# Fitting an antibody Fv to a ribbon-helix-helix antitoxin

A lone tryptophan, set in a helix among polar and hydrophobic neighbours, marked the binding site on this target, a ribbon-helix-helix antitoxin from Corynebacterium.

Target sequence: MPRKSVPLRIDPAVYNAIAAWANQEMRSVNAQIEVMLRENLRKAGRLPKDTGEIPKRGRPKNPKSQT

Starting Fv: VH: EVKLVESGGGLVKPGGSLKLSCTASGIIFRLNGMSWVRQIPEKRLEWVASIRYDGATNYPDSVKGRFTISRDNVRNILYLQMSSLRSEDTALYYCARGIIPAYWGQGTLVTVSS VL: DIVMTQAAFSNPVTLGTSASISCRSTKSLVDSKGNTHLYWYLQKPGQSPQLLIYQLTNLQSGVPDRFSSSGSGTDFTLRISRVEAEDVGVYYCAQLVEAPMTFGGGTKLEIK

Predicted starting complex, target first:
């Protein structure tokens, strides 16, 4: 199934906080946002059971990709 | 607001084992990768383990096979199980938030000596 | 492993003047997208290390803008304009372009 694209307009200070967090995790901003959304859905009891893995696209330089 | 508190350090003989703990508050623990970094008595810093939010771990060759990082996402505790300890493992062990260590605790001292 | 090299001491500086701290790596820290995975930390006396700069040029939140960093793929400089007494400590460079993460030996900033 192709990924759903949704354009976002968010407060620049919020974006900067997300980007800094993503950097500390060695993941893309896109992956960071999805991780945060999934956790919020899980807490709300709204996360589907068959949700797939977060794709590795967008940030190829993750050190954990080494063996 | 972020608070990382290490514990479990102490004196241990070569070949011995020790389990360090790090209690985290002020963060959404399960969303954060975590690291252990040690500071050797000459003040050098050495990364010793990382664990991603999804549980994937990584280690340098110097500790691989002897150290195991793990996390308890319910109790918000990071662990470092150390075994086959050597005198060169003597250091102050820091818990840190991030795969890139961005916020550090105050450390717990491990001394490996006969 | 990528070796990060720093001099153990900076040239002593007078308060209010500029200081520079050098760092060199044995391999390029630039990834295929052109991002440079160089990090700077400060350890003040009696404290834990704190992150100052991530990915070569980005200031960590709460770090004054008198800190800056520049460099090429293997040669890097942290610059502190208008050095203050609170800037005293040991500065470490670090890389995570590839595992294992490695740190320089630290450079002690000295005030005259």
């Amino acid at each position: 199934m192709p990924r759903k694209s949704v354009p976002l307009r968010i407060d620049p200070a919020v974006y900067n906080a997300i980007a800094a967090w993503a950097n500390q995790e060695m993941r893309s901003v896109n992956a960071q946002i999805e991780v945060m959304l999934r956790e919020n859905l899980r807490k709300a009891g709204r996360l589907p059971k068959d949700t797939g893995e977060i794709p590795k696209r967008g940030r190829p330089k993750n050190p954990k990709s080494q063996t | 607001e972020v608070k990382l508190v290490e514990s479990g350090g102490g004196l241990v003989k070569p070949g011995g084992s020790l389990k360090l703990s790090c209690t985290a508050s002020g963060i959404i623990f399960r969303l954060n990768g975590m690291s252990w970094v040690r500071q050797i008595p000459e003040k050098r810093l050495e990364w010793v383990a990382s664990i991603r939010y999804d549980g994937a771990t990584n280690y340098p060759d110097s500790v691989k096979g002897r150290f195991t990082i793990s996390r308890d996402n319910v109790r918000n505790i990071l662990y470092l199980q150390m075994s086959s300890l050597r005198s060169e493992d003597t250091a102050l062990y820091y818990c840190a938030r991030g795969i890139i260590p961005a916020y550090w605790g105050q450390g717990t001292l491990v001394t490996v000596s006969s | 492993d990528i070796v990060m090299t720093q001099a153990a001491f900076s040239n002593p500086v007078t308060l209010g003047t500029s200081a520079s701290i050098s760092c060199r790596s044995t391999k390029s820290l630039v990834d295929s997208k052109g991002n440079t995975h160089l990090y700077w930390y400060l350890q003040k006396p009696g404290q834990s290390p704190q992150l100052l700069i991530y990915q070569l040029t980005n200031l960590q939140s709460g770090v004054p803008d008198r800190f800056s960093s520049s460099g090429s793929g293997t040669d890097f400089t942290l610059r502190i304009s208008r050095v203050e007494a609170e800037d005293v400590g040991v500065y470490y460079c670090a890389q995570l372009v590839e595992a294992p993460m490695t740190f320089g030996g630290g450079t002690k900033l000295e005030i005259k």

All structures and binding effects here were computed estimates, not measurements. Binder residues carry the prefix VH or VL, and unprefixed residues belong to the target. Numbering is sequential along each chain. Each trial modified the working design, the best found up to that point.

## Trial 1

VH G98R + VL Y54E replaced a CDR-H3 glycine that grazed Q24 and E25 and a framework tyrosine resting against A20 and N23. With these mutations, predicted binding loosened. No reliable pose emerged, but crowding by arginine or loss of the aromatic ring could have been responsible.

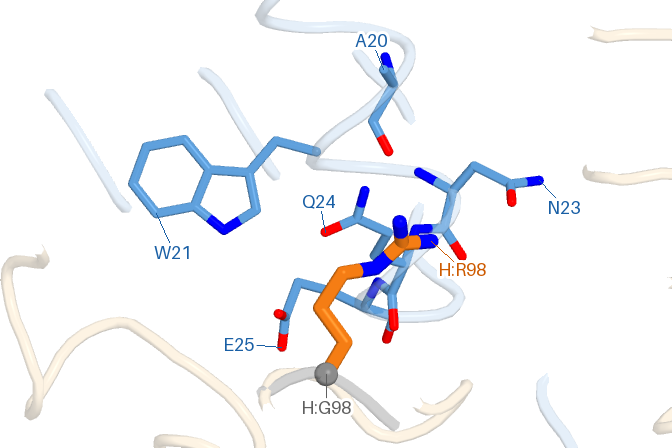
VH G98R overlaid on the earlier pose, with the old residue gray, the new one orange, and target residues including Q24 and E25 blue. Throughout, dashed lines are the polar contacts of just the one model drawn; the description keeps to bonds found in a majority of the models.

## Trial 2

VH Y53K + VL Y54G removed the tyrosines lying against R27 and V35, and A20 and N23, respectively. The computed call was that binding fell sharply. The complex could not be placed confidently. Lysine may have been repelled by R27, while glycine offered no side chain for packing.

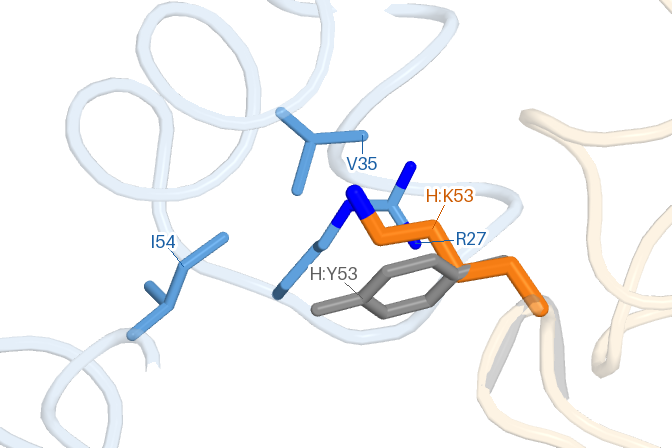
VH Y53K overlaid on the earlier pose, near target R27 and V35.

## Trial 3

VL K33Y + VL Y54K changed a CDR-L1 lysine without a regular partner and the tyrosine covering A20 and N23. The pair rendered the Fv a far weaker predicted binder. Its pose was uncertain. Every replacement of VL Y54 had accompanied a decline, suggesting that the ring mattered, although none was tested alone.

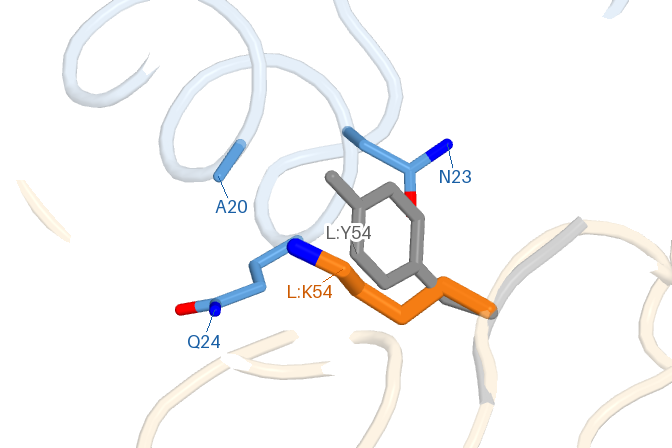
VL Y54K overlaid on the earlier pose, near target A20 and N23.

## Trial 4

VH L31D + VH I100L altered a CDR-H1 leucine nestled against W21, V35 and E39 and a CDR-H3 isoleucine touching Q24 and M26. What followed was a decline in predicted binding. No dependable structure resulted, but aspartate probably suited neither the hydrophobic patch nor the negative charge of E39.

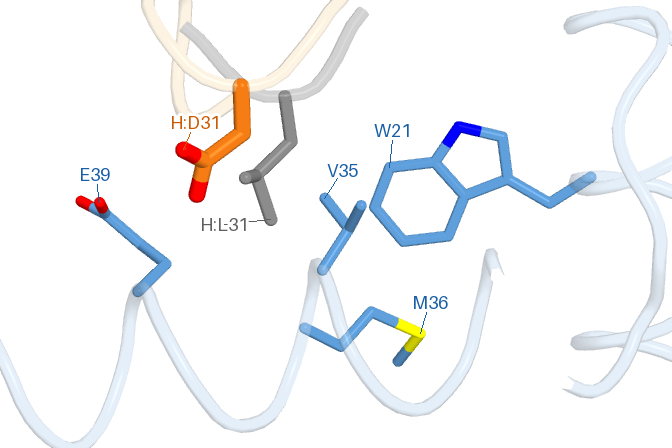
VH L31D overlaid on the earlier pose, near target W21, V35 and E39.

## Trial 5

VH L31I + VH A102G changed the same leucine and trimmed a CDR-H3 alanine packed against Q24. Set against the working design, the variant's predicted affinity came out ahead, and both mutations were kept.

VH I31 preserved the leucine's contacts, including a backbone hydrogen bond to R27, and also reached M36, while VH G102 only brushed Q24. Isoleucine, which branches closer to the backbone, may have fitted the patch better, though the glycine could also have contributed.

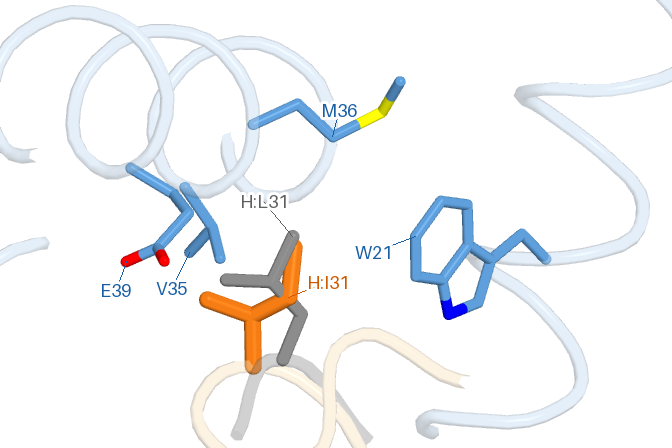
VH L31I beside target W21, V35, M36 and E39.

## Trial 6

VH R30W + VH G102S replaced a CDR-H1 arginine lying along E39 and R42 and the new glycine near Q24. Once these were introduced, modelled binding became much looser. No pose was convincing. Tryptophan removed a like charge beside R42, but perhaps at the cost of attraction to E39, and serine may have constrained CDR-H3.

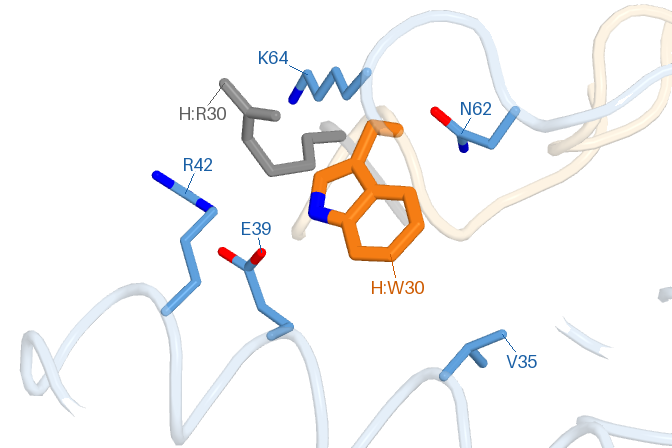
VH R30W near target V35, E39 and R42.

## Trial 7

VH R97T + VL A99W exchanged an arginine at the base of CDR-H3, scarcely touching Q24, and a CDR-L3 alanine without lasting contacts. The prediction was that binding went up, and both joined the working design.

VH T97 still grazed Q24, and VL W99 skimmed M26, K61 and N62. Meanwhile VH R30 lost its packing with E39, as did VH Y53 with V35. These contacts did not readily explain the gain.

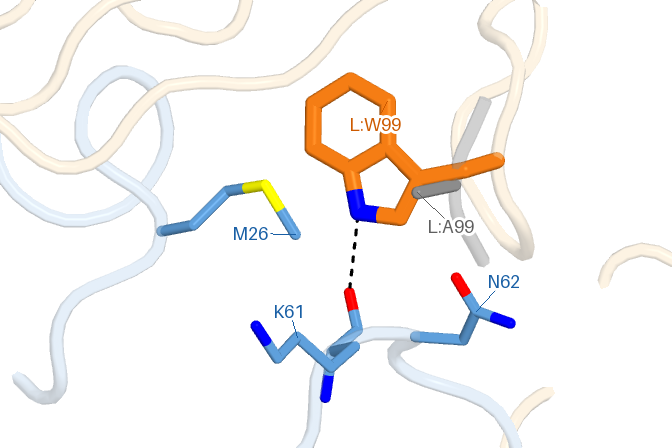
VL A99W near target M26, K61 and N62.

## Trial 8

VH I99V + VH I100F resized adjacent CDR-H3 isoleucines that hydrogen-bonded to Q24, backbone to backbone, and together covered Q24, E25 and M26. This left the Fv less potent in predicted binding.

The backbone bonds survived and valine kept its predecessor's partners, but VH F100 packed against N23 and Q24, leaving M26. Side-chain shape therefore seemed to matter even with backbone pairing intact.

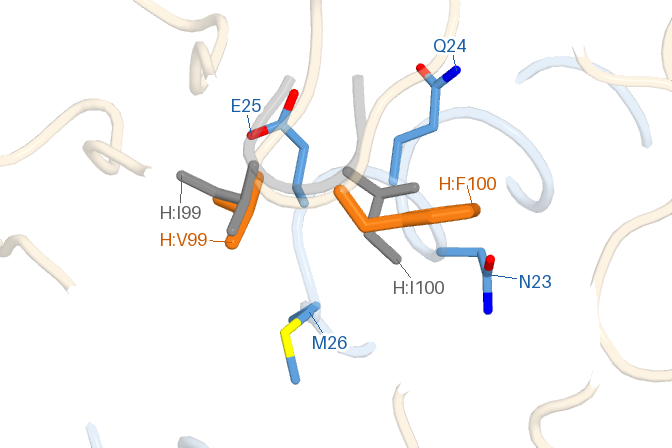
VH I99V + VH I100F along target N23, Q24, E25 and M26.

## Trial 9

VH R52K + VL S32F changed a CDR-H2 arginine near the like-charged R59 and a CDR-L1 serine with no consistent contact. Their introduction brought no real shift in predicted binding, and neither was kept.

Lysine preserved the charge beside R59, and phenylalanine found no partner, which may explain the tie. New contacts elsewhere, VH Y53 against V35 and a salt bridge from VH D61 to K64, gave no evident net benefit.

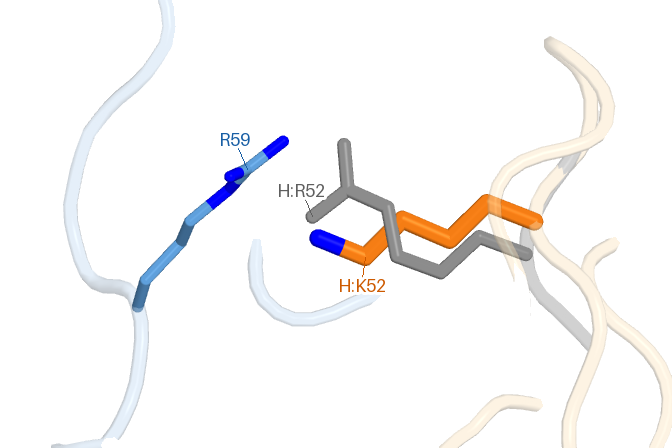
VH R52K beside target R59.

## Trial 10

VH R52V + VL S28I replaced that arginine again, along with a CDR-L1 serine grazing K64. Computed affinity came out about even with the working design, which stayed unchanged.

Valine packed against R59, VH D54 formed a salt bridge to R59, and the packing lost in trial 7 returned. VL I28 made no stable contact. Removing an apparent repulsion thus did not guarantee a predicted gain.

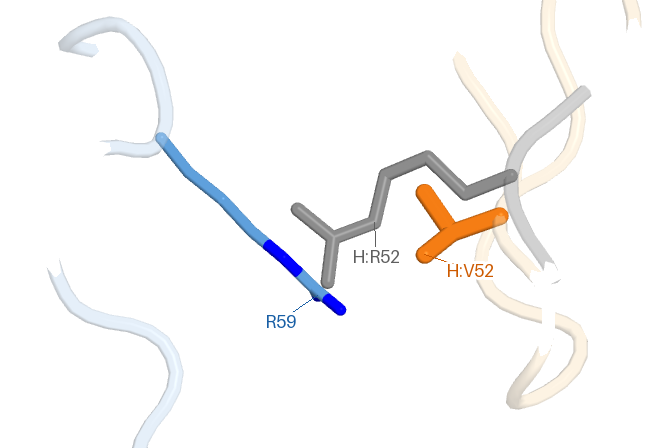
VH R52V beside target R59.

## Trial 11

VH P101F + VL V97Y put aromatic rings in place of a CDR-H3 proline brushing Q24 and a CDR-L3 valine brushing P63. With both present, expected binding was far looser.

Phenylalanine found no steady partner, and tyrosine only skimmed N62, P63 and K64. Because proline restricts the backbone, it may have shaped the loop despite touching little itself.

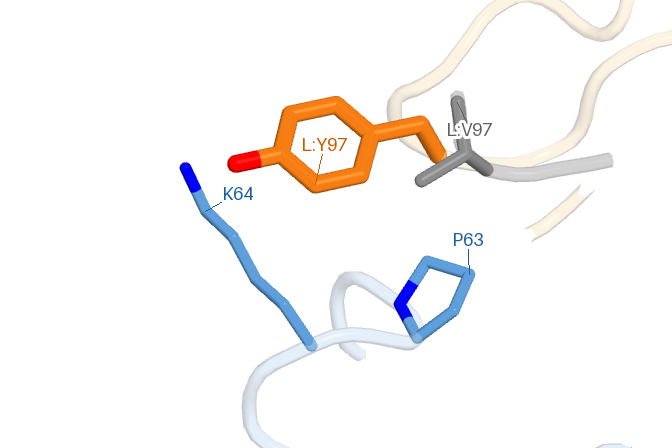
VL V97Y near target P63 and K64.

## Trial 12

VH I100V + VH P101E shortened the isoleucine on Q24 and M26 and replaced the proline beside Q24 with an acid. The forecast had binding steeply down.

The Fv shifted. VH V100 met W21, both new residues formed backbone hydrogen bonds with E25, and VH N32 lost its hydrogen bond to W21. VH E101 made a salt bridge with R27 but sat near the negative E25. The new arrangement apparently compensated poorly for losing the pairing of VH I100 with Q24.

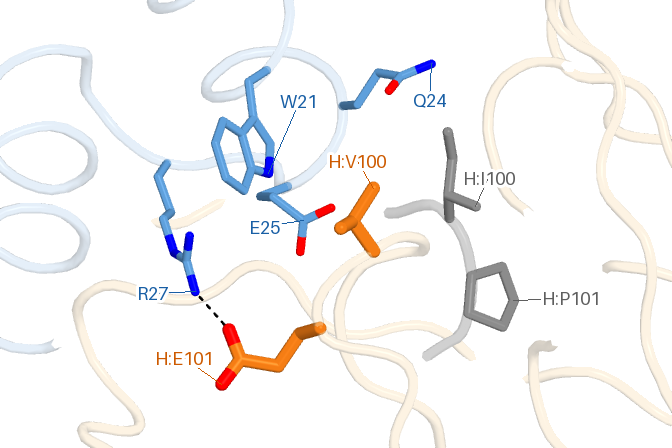
VH I100V + VH P101E near target W21, Q24, E25 and R27, with the earlier binder overlaid on the variant's pose.

## Trial 13

VH I100Q + VL V97I made the side chain on Q24 and M26 polar and enlarged the valine near P63. These rendered the Fv much less potent as a modelled binder.

In a different pose, VH Q100 touched Q24 but lacked the backbone bond and the M26 contact, while VL I97 had no regular partner. Glutamine was plausibly a poor substitute for a branched hydrocarbon beside methionine.

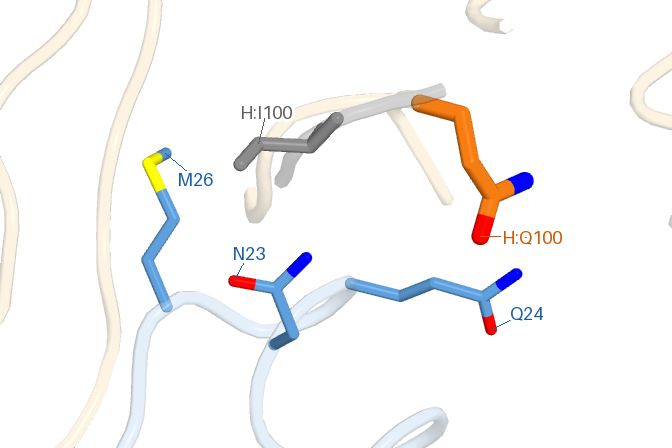
VH I100Q near target N23, Q24 and M26.

## Trial 14

VH I31N + VL Q55E changed the isoleucine on W21, V35, M36 and E39 and a CDR-L2 glutamine against N23. The result was a large decline in predicted binding.

VH N31 retained every partner except M36, VL E55 hydrogen-bonded to N23, and VH Y53 regained V35. Similar contacts may have concealed the cost of stripping water from an amide or a carboxylate.

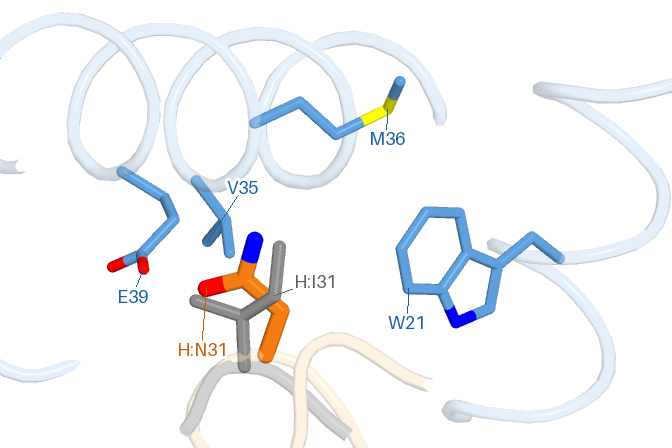
VH I31N beside target W21, V35, M36 and E39.

## Trial 15

VH P101Y + VL K33N replaced the proline grazing Q24 and a lysine lacking stable contacts. Predicted affinity came out far behind that of the working design. The pose changed and neither new residue engaged the target steadily, again suggesting a structural role for the proline.

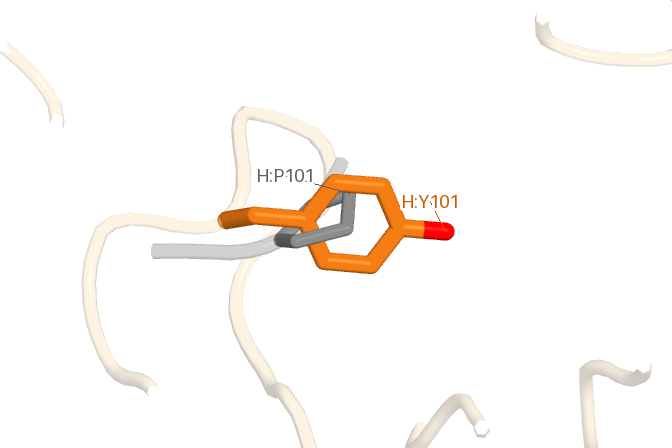
VH P101Y, with the earlier binder overlaid on the variant's pose and no target residue near enough to draw.

## Trial 16

VH Y53H + VH T57I altered CDR-H2 at a tyrosine resting on R27 and a threonine without a regular partner. With these introduced, predicted binding tightened, and both were kept.

Histidine stayed against R27 and added a hydrogen bond to it, although VH N32 lost its bond to W21. Neutral histidine can accept a hydrogen bond from arginine, a plausible source of the gain. VH I57 made no lasting contact, but an indirect effect remained possible.

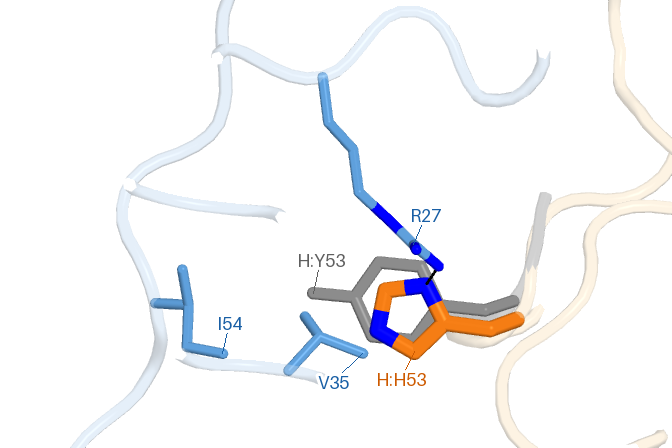
VH Y53H near target R27 and V35.

## The final design and the target's preferences

The best design came from trial 16 and carried VH L31I + VH Y53H + VH T57I + VH R97T + VH A102G + VL A99W. Its predicted binding was far better than at the start, with moderate confidence in the modelled interface.

Final Fv: VH: EVKLVESGGGLVKPGGSLKLSCTASGIIFRINGMSWVRQIPEKRLEWVASIRHDGAINYPDSVKGRFTISRDNVRNILYLQMSSLRSEDTALYYCATGIIPGYWGQGTLVTVSS VL: DIVMTQAAFSNPVTLGTSASISCRSTKSLVDSKGNTHLYWYLQKPGQSPQLLIYQLTNLQSGVPDRFSSSGSGTDFTLRISRVEAEDVGVYYCAQLVEWPMTFGGGTKLEIK

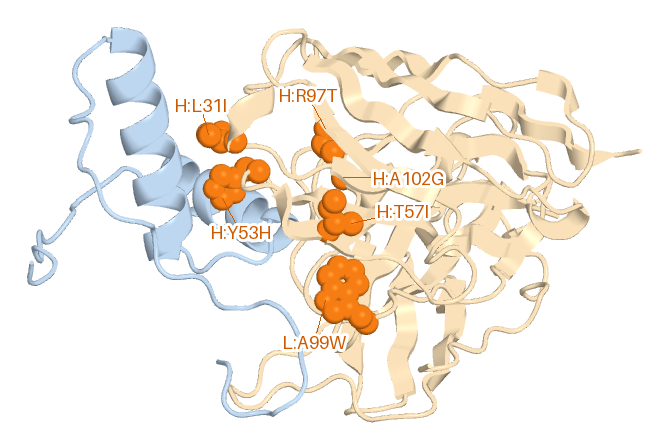
The final complex, with the target pale blue, the Fv pale orange and the mutated side chains as orange spheres.

Because mutations came in pairs, individual preferences remained inferences. The predictions favoured a branched hydrophobic residue, VH I31, against W21, V35 and M36, with the positive VH R30 beside E39. Along Q24 to M26, they favoured VH I99 and VH I100 pairing with the target backbone, followed by VH P101 and VH G102. Around this core, the preferred design placed the aromatic VL Y54 on A20 and N23, the neutral amide of VL Q55 at N23, the hydrogen-bonding ring of VH H53 at R27, and the hydrophobic VL L96 and VL W99 on M26 and P60. VH R52 tolerated replacement by lysine or valine.

The predictions disfavoured variants that put polar residues on the W21 patch, removed VL Y54 or VH R30, or replaced VH I100 or VH P101, even when new hydrogen bonds or salt bridges appeared.